The target is a metallo-beta-lactamase domain-containing protein from Pseudomonadota.

Target sequence: MFRNRIPFVGQADSGRWIQALDVLLKFDATTIVPGHGPLSGEARKDMQQTRDYLVYLRATMGEAARNLEPFEEAYQAADWSRFEKLPLFRVANRMNAYNTYLLMEHESK

Starting minibinder sequence: GPDRRYSDDETVERAAAVARDLRRRGEPRPVIVIFDGDGDDDAEARAYIELLRRSRNRLPVIPVSFDPSGEAELRSFSRRLRRLLR

Co-folded model of the target and the binder:
């Protein structure tokens, strides 16, 4: 996920995804050459943006899950302004947030 | 935009071309090259991060794979990239 857009989180373990991004960010790279899609000429910016998004999902949805707050209330209460202008936000964000809520619920066991 | 998939060989050649161009322009910072995998992203991502850390890669190109069978392939790609980039 090295693109300037909202990723599809799906069933991924976002905690491990964040760990992977932290390792990659240590290389101080300017360019990513992926196995598919366009080159990234803003490697650090794109990786940092994806990491910040995953952290925000986990922080907001995780707090709600630990406090047994219903997902819909937590989703409506969260501030999405930092991410809502990114491409694919409308298509992906609600499902990403729901999947993160379920993931964090499982982790709190 | 089109999300064209590149073979591993094509990805190596793309990376070498980018690295040569950056070298010509005096860019000291490395290029990360992602070799795509088909496996379980969670377990594979963690395994590959540990492999990458142990390699202590010093090339202007950092090969990364999310495939747990990938250590031998990463070494092969690294050797090929060193040869192409001299």
């Amino acid at each position: 996920m090295f693109r300037n857009r909202i990723p599809f989180v799906g069933q991924a373990d976002s905690g491990r995804w964040i760990q992977a991004l932290d390792v990659l960010l240590k290389f101080d790279a300017t360019t990513i050459v992926p196995g598919h899609g366009p080159l990234s000429g803003e490697a650090r910016k794109d990786m940092q943006q994806t990491r910040d998004y995953l952290v925000y999902l986990r922080a907001t949805m995780g707090e709600a899950a630990r406090n047994l707050e219903p997902f819909e209330e937590a989703y409506q209460a969260a501030d999405w302004s930092r991410f809502e202008k990114l491409p694919l936000f409308r298509v992906a964000n609600r499902m990403n947030a729901y999947n993160t809520y379920l993931l964090m619920e499982h982790e709190s066991k | 935009g089109p999300d064209r998939r590149y073979s591993d060989d094509e990805t190596v050649e793309r990376a070498a071309a980018v690295a040569r161009d950056l070298r010509r322009r005096g860019e000291p910072r490395p290029v990360i090259v992602i070799f795509d995998g088909d496996g379980d992203d969670d377990a594979e991502a963690r395994a590959y991060i540990e492999l990458l850390r142990r390699s202590r890669n010093r090339l202007p190109v950092i090969p990364v794979s999310f495939d747990p069978s990938g250590e031998a392939e990463l070494r092969s790609f690294s050797r090929r990239l060193r040869r192409l980039l001299r």

Every structure here, and every verdict on whether binding rises, falls or holds, is computed rather than measured.

## Variant 1

True or false: the binder edits Ile62→Val + Ala72→Ile + Leu74→Ile strengthen predicted binding.

Result: True, predicted binding improves, and this variant becomes the parent. The pose shifts, and two previously unengaged positions in the binder's third strand join the interface: Ile72 meets target Met1, Ala20 and Leu24, and Ile74 meets target Val23 and Phe27. Val62 keeps its contact with target Phe27. Covering more nonpolar surface probably helps.

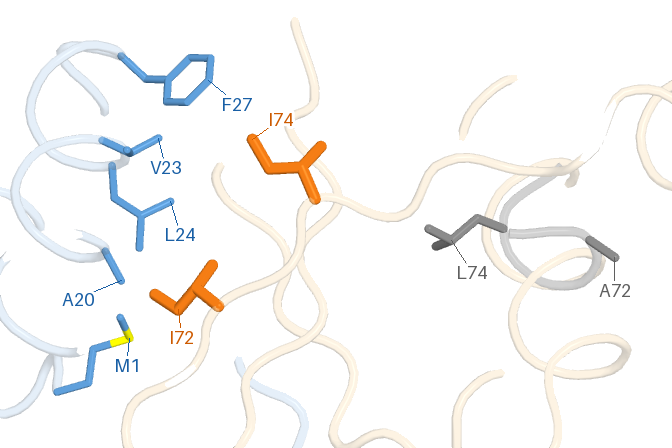
Ala72→Ile and Leu74→Ile by target Met1, Ala20, Val23, Leu24 and Phe27, with old side chains gray, new ones orange and target residues blue. Throughout, dashed lines are the polar contacts of just the one model drawn; the discussion ignores those that don't recur across predictions.

## Variant 2

What is the net effect of Ile49→Arg + Leu59→Ala?

Result: A net gain in predicted binding, giving a new parent. Neither the second-helix position 49 nor the loop position 59 holds the target before or after, so contacts do not explain it.

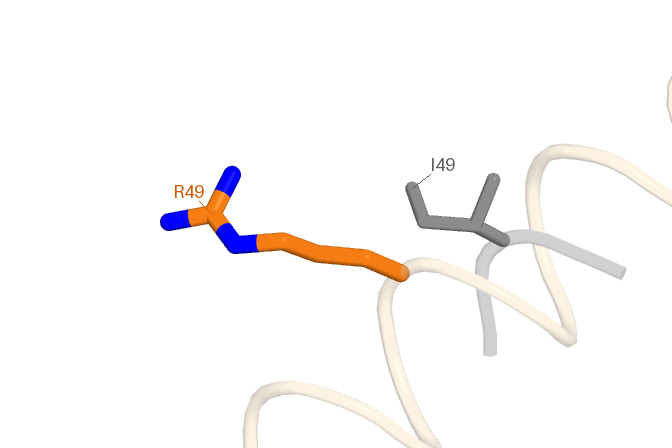
Ile49→Arg, with no target residue close enough to draw.

## Variant 3

Is Val31→Trp + Phe66→Met bad news for binding?

Result: Yes, by prediction it is. In the binder's first strand, bulky Trp31 adds target Val33 to its Thr31 contact, but binder Val18 and Pro30 lose contacts. In the second strand, Met66 trades target Trp17 for Met1, giving up a potentially useful aromatic pairing.

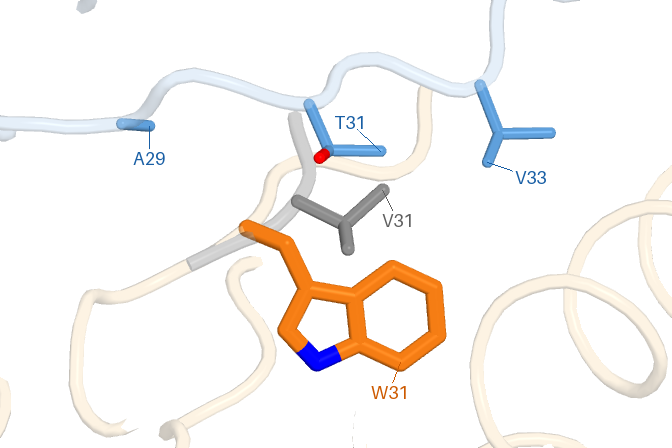
Val31→Trp beside target Ala29, Thr31 and Val33.

## Variant 4

Does Ile34→Asn + Leu85→Ile favour binding or disfavour it?

Result: Neither, the prediction suggests, so the parent stays. Asn34 stops resting on target Phe2 and Ile32 but keeps the first strand's backbone hydrogen bonds to target Val33 and Gly35. In the third helix, Ile85 retains only target Phe27. A new salt bridge from binder Arg29 to target Asp28 may help compensate.

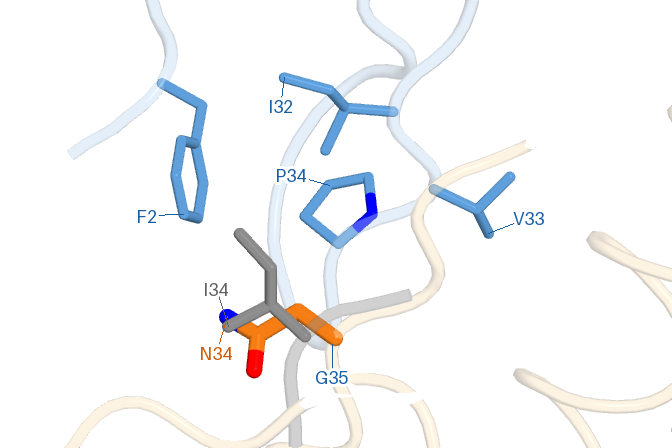
Ile34→Asn near target Phe2, Ile32, Val33 and Gly35.

## Variant 5

True or false: Tyr6→Phe + Pro68→Leu + Glu71→Phe + Ile72→His strengthens predicted binding.

Result: False; it is essentially unchanged, and the edits are dropped. Loop residue Phe6 still lies against target Gly35 and His36, suggesting the hydroxyl is dispensable. Polar His72 leaves target Trp17 and Ala20, while Phe71 settles against target Arg16, perhaps offsetting that loss. Leu68 only grazes the target.

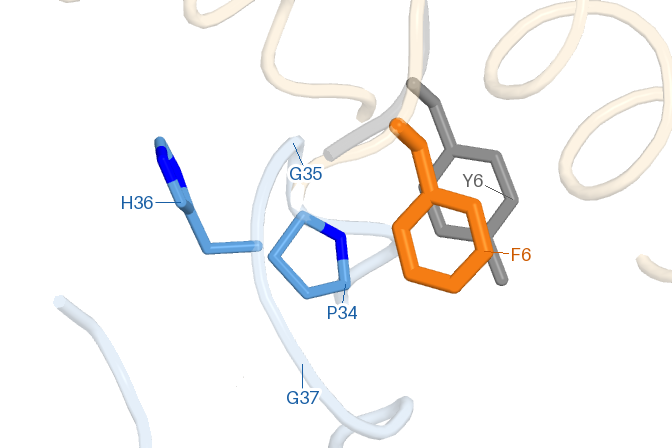
Tyr6→Phe beside target Gly35, His36 and Gly37.

## Variant 6

What is the net effect of Phe35→Arg + Val62→Ile?

Result: A net loss in predicted binding. Position 62 touches target Phe27 either way, and position 35 has no lasting target contact. The interface offers no explanation, though a charge in the first strand might unsettle the binder's own fold.

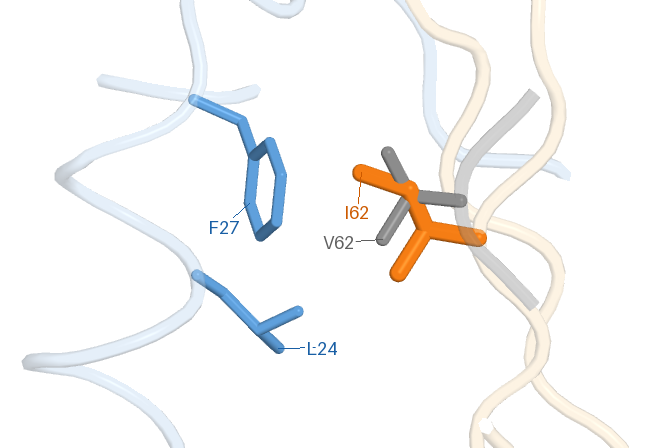
Val62→Ile near target Leu24 and Phe27.

## Variant 7

Is Arg14→Asn + Leu85→Val bad news for binding?

Result: No, it is predicted to be neither good nor bad, and the parent stays. In the first helix, short Asn14 loses arginine's hydrogen bonds to the backbone of target Pro34 and Gly37. Val85 largely withdraws from target Val23, Lys26 and Phe27. These contacts seem expendable, or are balanced by new ones at target Thr30.

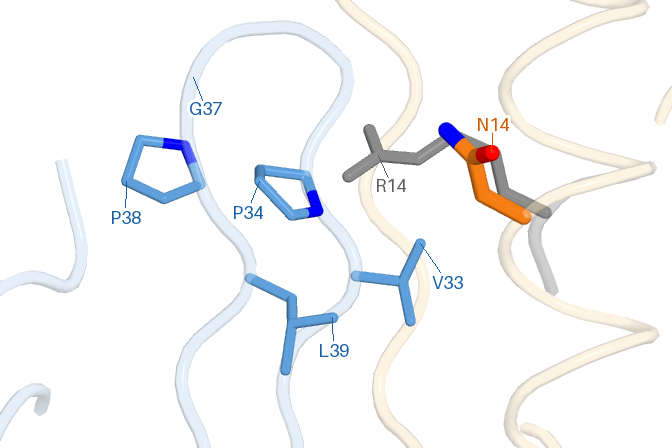
Arg14→Asn near target Val33, Pro34, Gly37 and Leu39.

## Variant 8

Does Tyr6→Glu + Phe66→Tyr favour binding or disfavour it?

Result: It disfavours predicted binding. Glu6 loses tyrosine's hold on target Gly35 and His36, and binder Asp3 loses its salt bridge to target Arg3. A flat ring plausibly suits this target loop better than a carboxylate. Tyr66 also leaves target Trp17 for Met1, so either edit could be responsible.

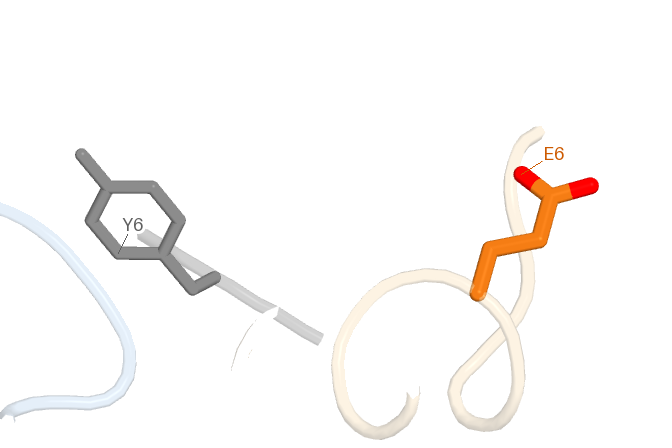
Tyr6→Glu, with no target residue close enough to draw.

## Variant 9

True or false: Val33→Phe + Ser69→Gln strengthens predicted binding.

Result: False; it gets weaker. The binder's Phe33, in the first strand, presses on target Val33 and Gly35, but binder Asp3 and Arg4 lose their hold on target Gly37. The ring may displace their loop. Gln69 merely brushes target Gln11.

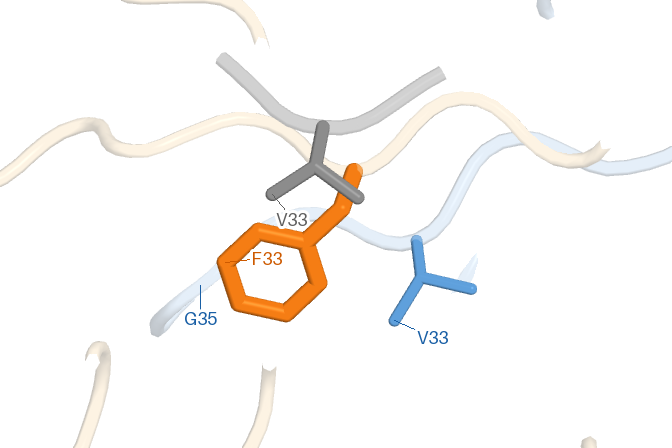
Val33→Phe against target Val33 and Gly35.

## Variant 10

What is the net effect of Asp8→Tyr + Thr11→Val + Val64→Ala + Ile72→Met?

Result: A net gain in predicted binding, and this is the new parent. Met72 keeps target Trp17 and Ala20 and also reaches Phe2, as suits a long, flexible nonpolar chain. Ala64 lets go of target Leu24, while the first-helix edits change little at the interface. Met72 is a plausible contributor, but its effect is not isolated.

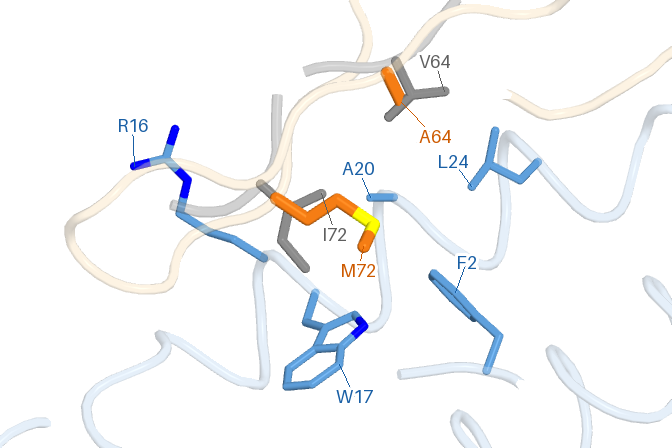
Ile72→Met and Val64→Ala among target Phe2, Trp17, Ala20 and Leu24.

## Variant 11

Is Arg5→Met + Val11→Leu + Asp36→Trp + Phe77→Val bad news for binding?

Result: Yes, predicted binding falls. Trp36, in the first strand, loses aspartate's hydrogen bond to target His36, and the smaller loop residue Val77 keeps target Phe27 but loses Val23. These losses may outweigh the closer packing of Met5 and Leu11.

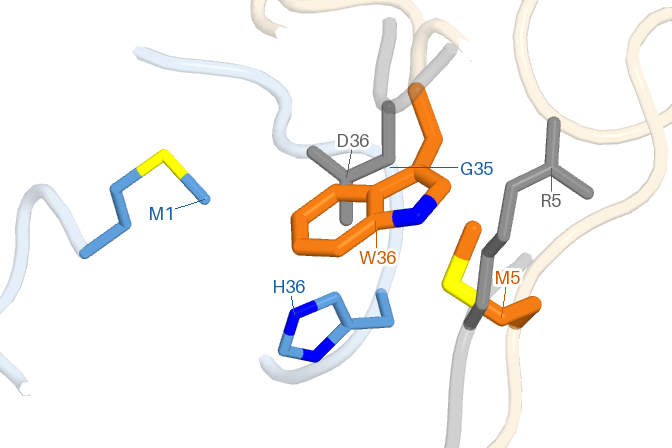
Asp36→Trp and Arg5→Met near target Met1, Gly35 and His36.

## Variant 12

Does Val18→Ile + Ile34→Val favour binding or disfavour it?

Result: It strongly disfavours predicted binding. In the first helix, Ile18 swaps target Val33 for Leu39, while Val34 keeps its backbone hydrogen bonds and its contact with target Phe2. Binder Leu81 leaves target Phe27. Such modest changes hardly account for so large a drop.

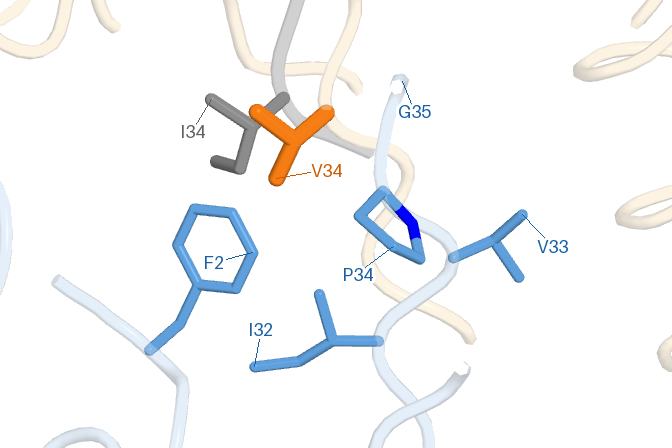
Ile34→Val beside target Phe2, Val33 and Gly35.

## Variant 13

True or false: Leu22→Lys + Val33→Leu + Asp36→Glu + Ile74→Ala strengthens predicted binding.

Result: False; it gets far weaker, and the complex cannot be modelled reliably. In the parent, binder Leu22 and Val33 hardly meet the target, whereas Asp36 hydrogen-bonds to target His36 and Ile74 covers target Val23 and Leu24. That makes the last two edits the likelier causes.

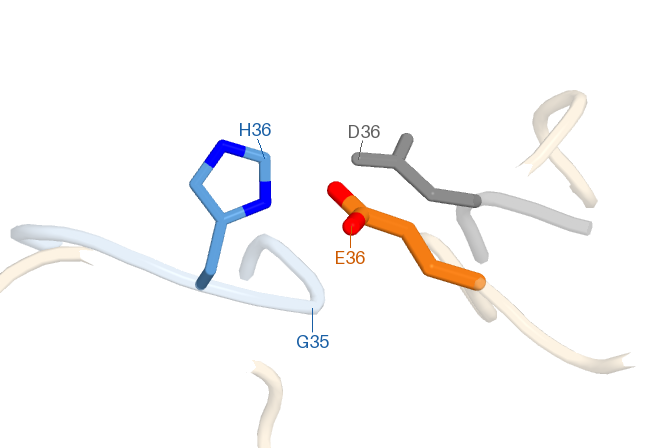
Asp36→Glu near target Gly35 and His36.

## Variant 14

What is the net effect of Arg14→Glu + Arg29→Met + Asp36→Pro + Leu81→Trp?

Result: A large net loss in predicted binding, again without a trustworthy pose. Met29 cannot form arginine's salt bridge to target Asp28, and Pro36 lacks the carboxylate that suits target His36. Glu14 reverses a charge by target Leu39, and Trp81 adds bulk where leucine met target Phe27. Any of these could contribute.

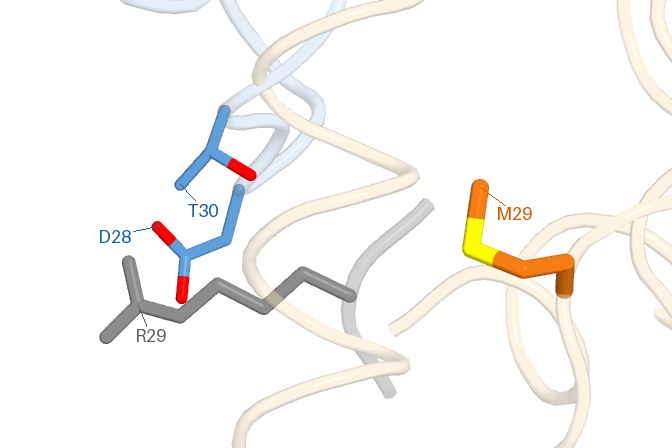
Arg29→Met, laid onto the parent's pose, near target Asp28 and Thr30.

## Variant 15

Is Arg4→Tyr + Glu73→Arg bad news for binding?

Result: No, the prediction is good news, and the edits are carried forward. Where Arg4 only skimmed the target, Tyr4 makes a backbone hydrogen bond to target Gly37. Since that bond uses no side chain, tyrosine may help by positioning the binder's loop. Arg73, in the third strand, has no lasting target contact.

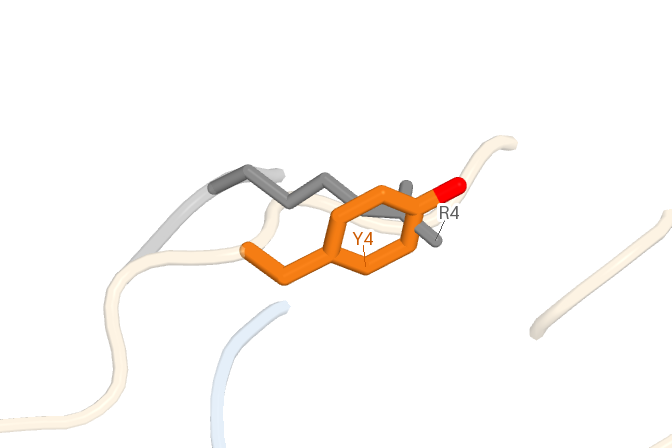
Arg4→Tyr, with no target residue close enough to draw.

## Variant 16

Does Ala64→Ile + Phe66→Val favour binding or disfavour it?

Result: It disfavours predicted binding. In this parent, Ala64 touches target Leu24, and Ile64 adds target Phe2. But Val66 keeps only Met1 of the target's Met1, Phe2 and Trp17 cluster. Extra bulk along the strand apparently cannot replace the ring.

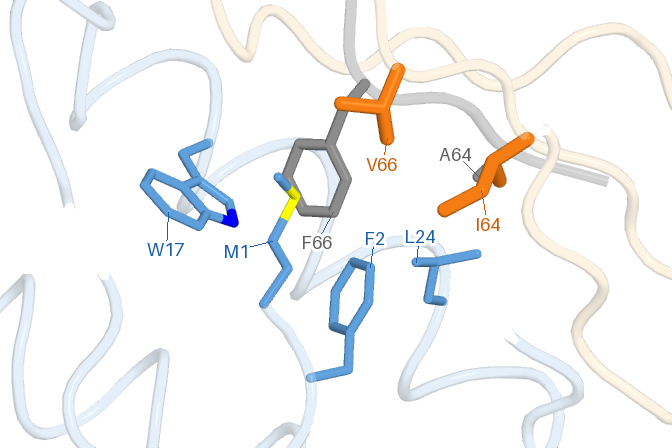
Phe66→Val and Ala64→Ile among target Met1, Phe2, Trp17 and Leu24.

## Variant 17

True or false: Tyr4→Arg + Phe66→Leu strengthens predicted binding.

Result: False; it gets weaker. Arg4 loses the backbone bond to target Gly37, and Leu66 loses the whole cluster around target Trp17. Being nonpolar seems insufficient at position 66, though the two effects cannot be separated.

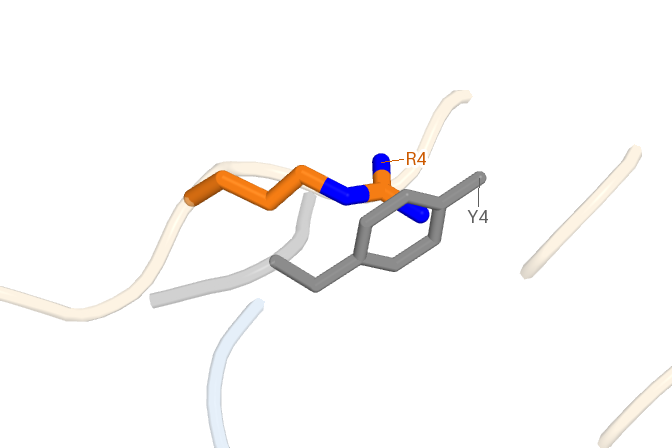
Tyr4→Arg, with no target residue close enough to draw.

## Variant 18

What is the net effect of Tyr4→Arg + Val11→Ile + Ile74→Ala?

Result: A large net loss in predicted binding. Arg4 again gives up its bond to target Gly37, while Ile11 meets target Gly35. Ala74 no longer reaches target Ala20, Val23 or Leu24, and binder Glu71, Met72 and Phe77 lose contacts too. Ile74 may therefore anchor its whole strand against the target helix.

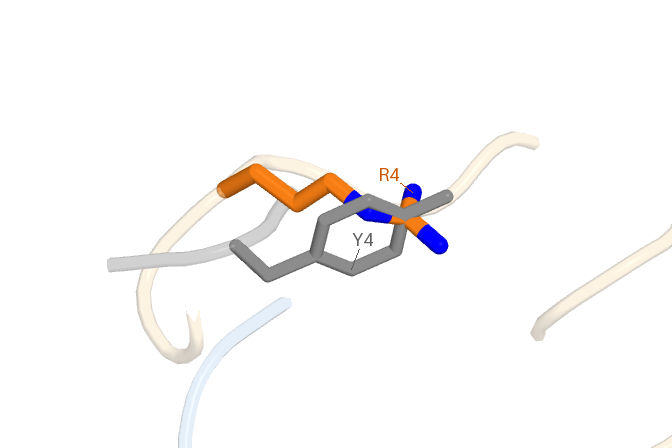
Tyr4→Arg, with the old binder laid onto the new pose and no target residue close enough to draw.

## What the target wants

The best design is variant 15, which combines the edits of variants 1, 2, 10 and 15 and is predicted to bind far better than the start.

Final sequence: GPDYRYSYDEVVERAAAVARDLRRRGEPRPVIVIFDGDGDDDAEARAYRELLRRSRNRAPVVPASFDPSGEMRIRSFSRRLRRLLR

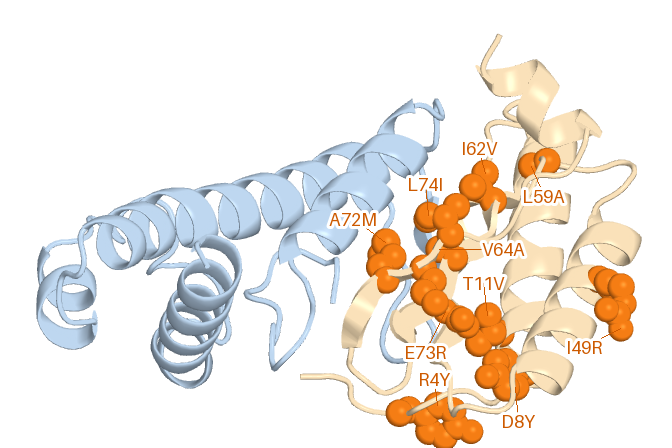
The final complex, target pale blue and binder pale orange, with side chains that differ from the start as orange spheres.

The predictions favour a binder strand that pairs, through the backbones of Ile32 and Ile34, with target Thr31, Val33 and Gly35. Beside it, they favour nonpolar cover: Phe66 and Met72 around target Phe2 and Trp17, Ile74 on target Ala20, Val23 and Leu24, and Phe77 and Leu81 on target Phe27.

At the edges, the favoured design has aromatic binder residues 4 and 6 along the target's Gly35–Gly37 loop, Asp36 against target His36, and salt bridges from binder Arg29 and Glu71 to target Asp28 and Arg16.

The predictions argue against replacing binder Phe66 or Asp36, shrinking Ile74, putting glutamate at position 6, adding large rings at 31 or 33, or combining Val18→Ile with Ile34→Val. Every variant contains several edits, so the preference at any single position remains an inference.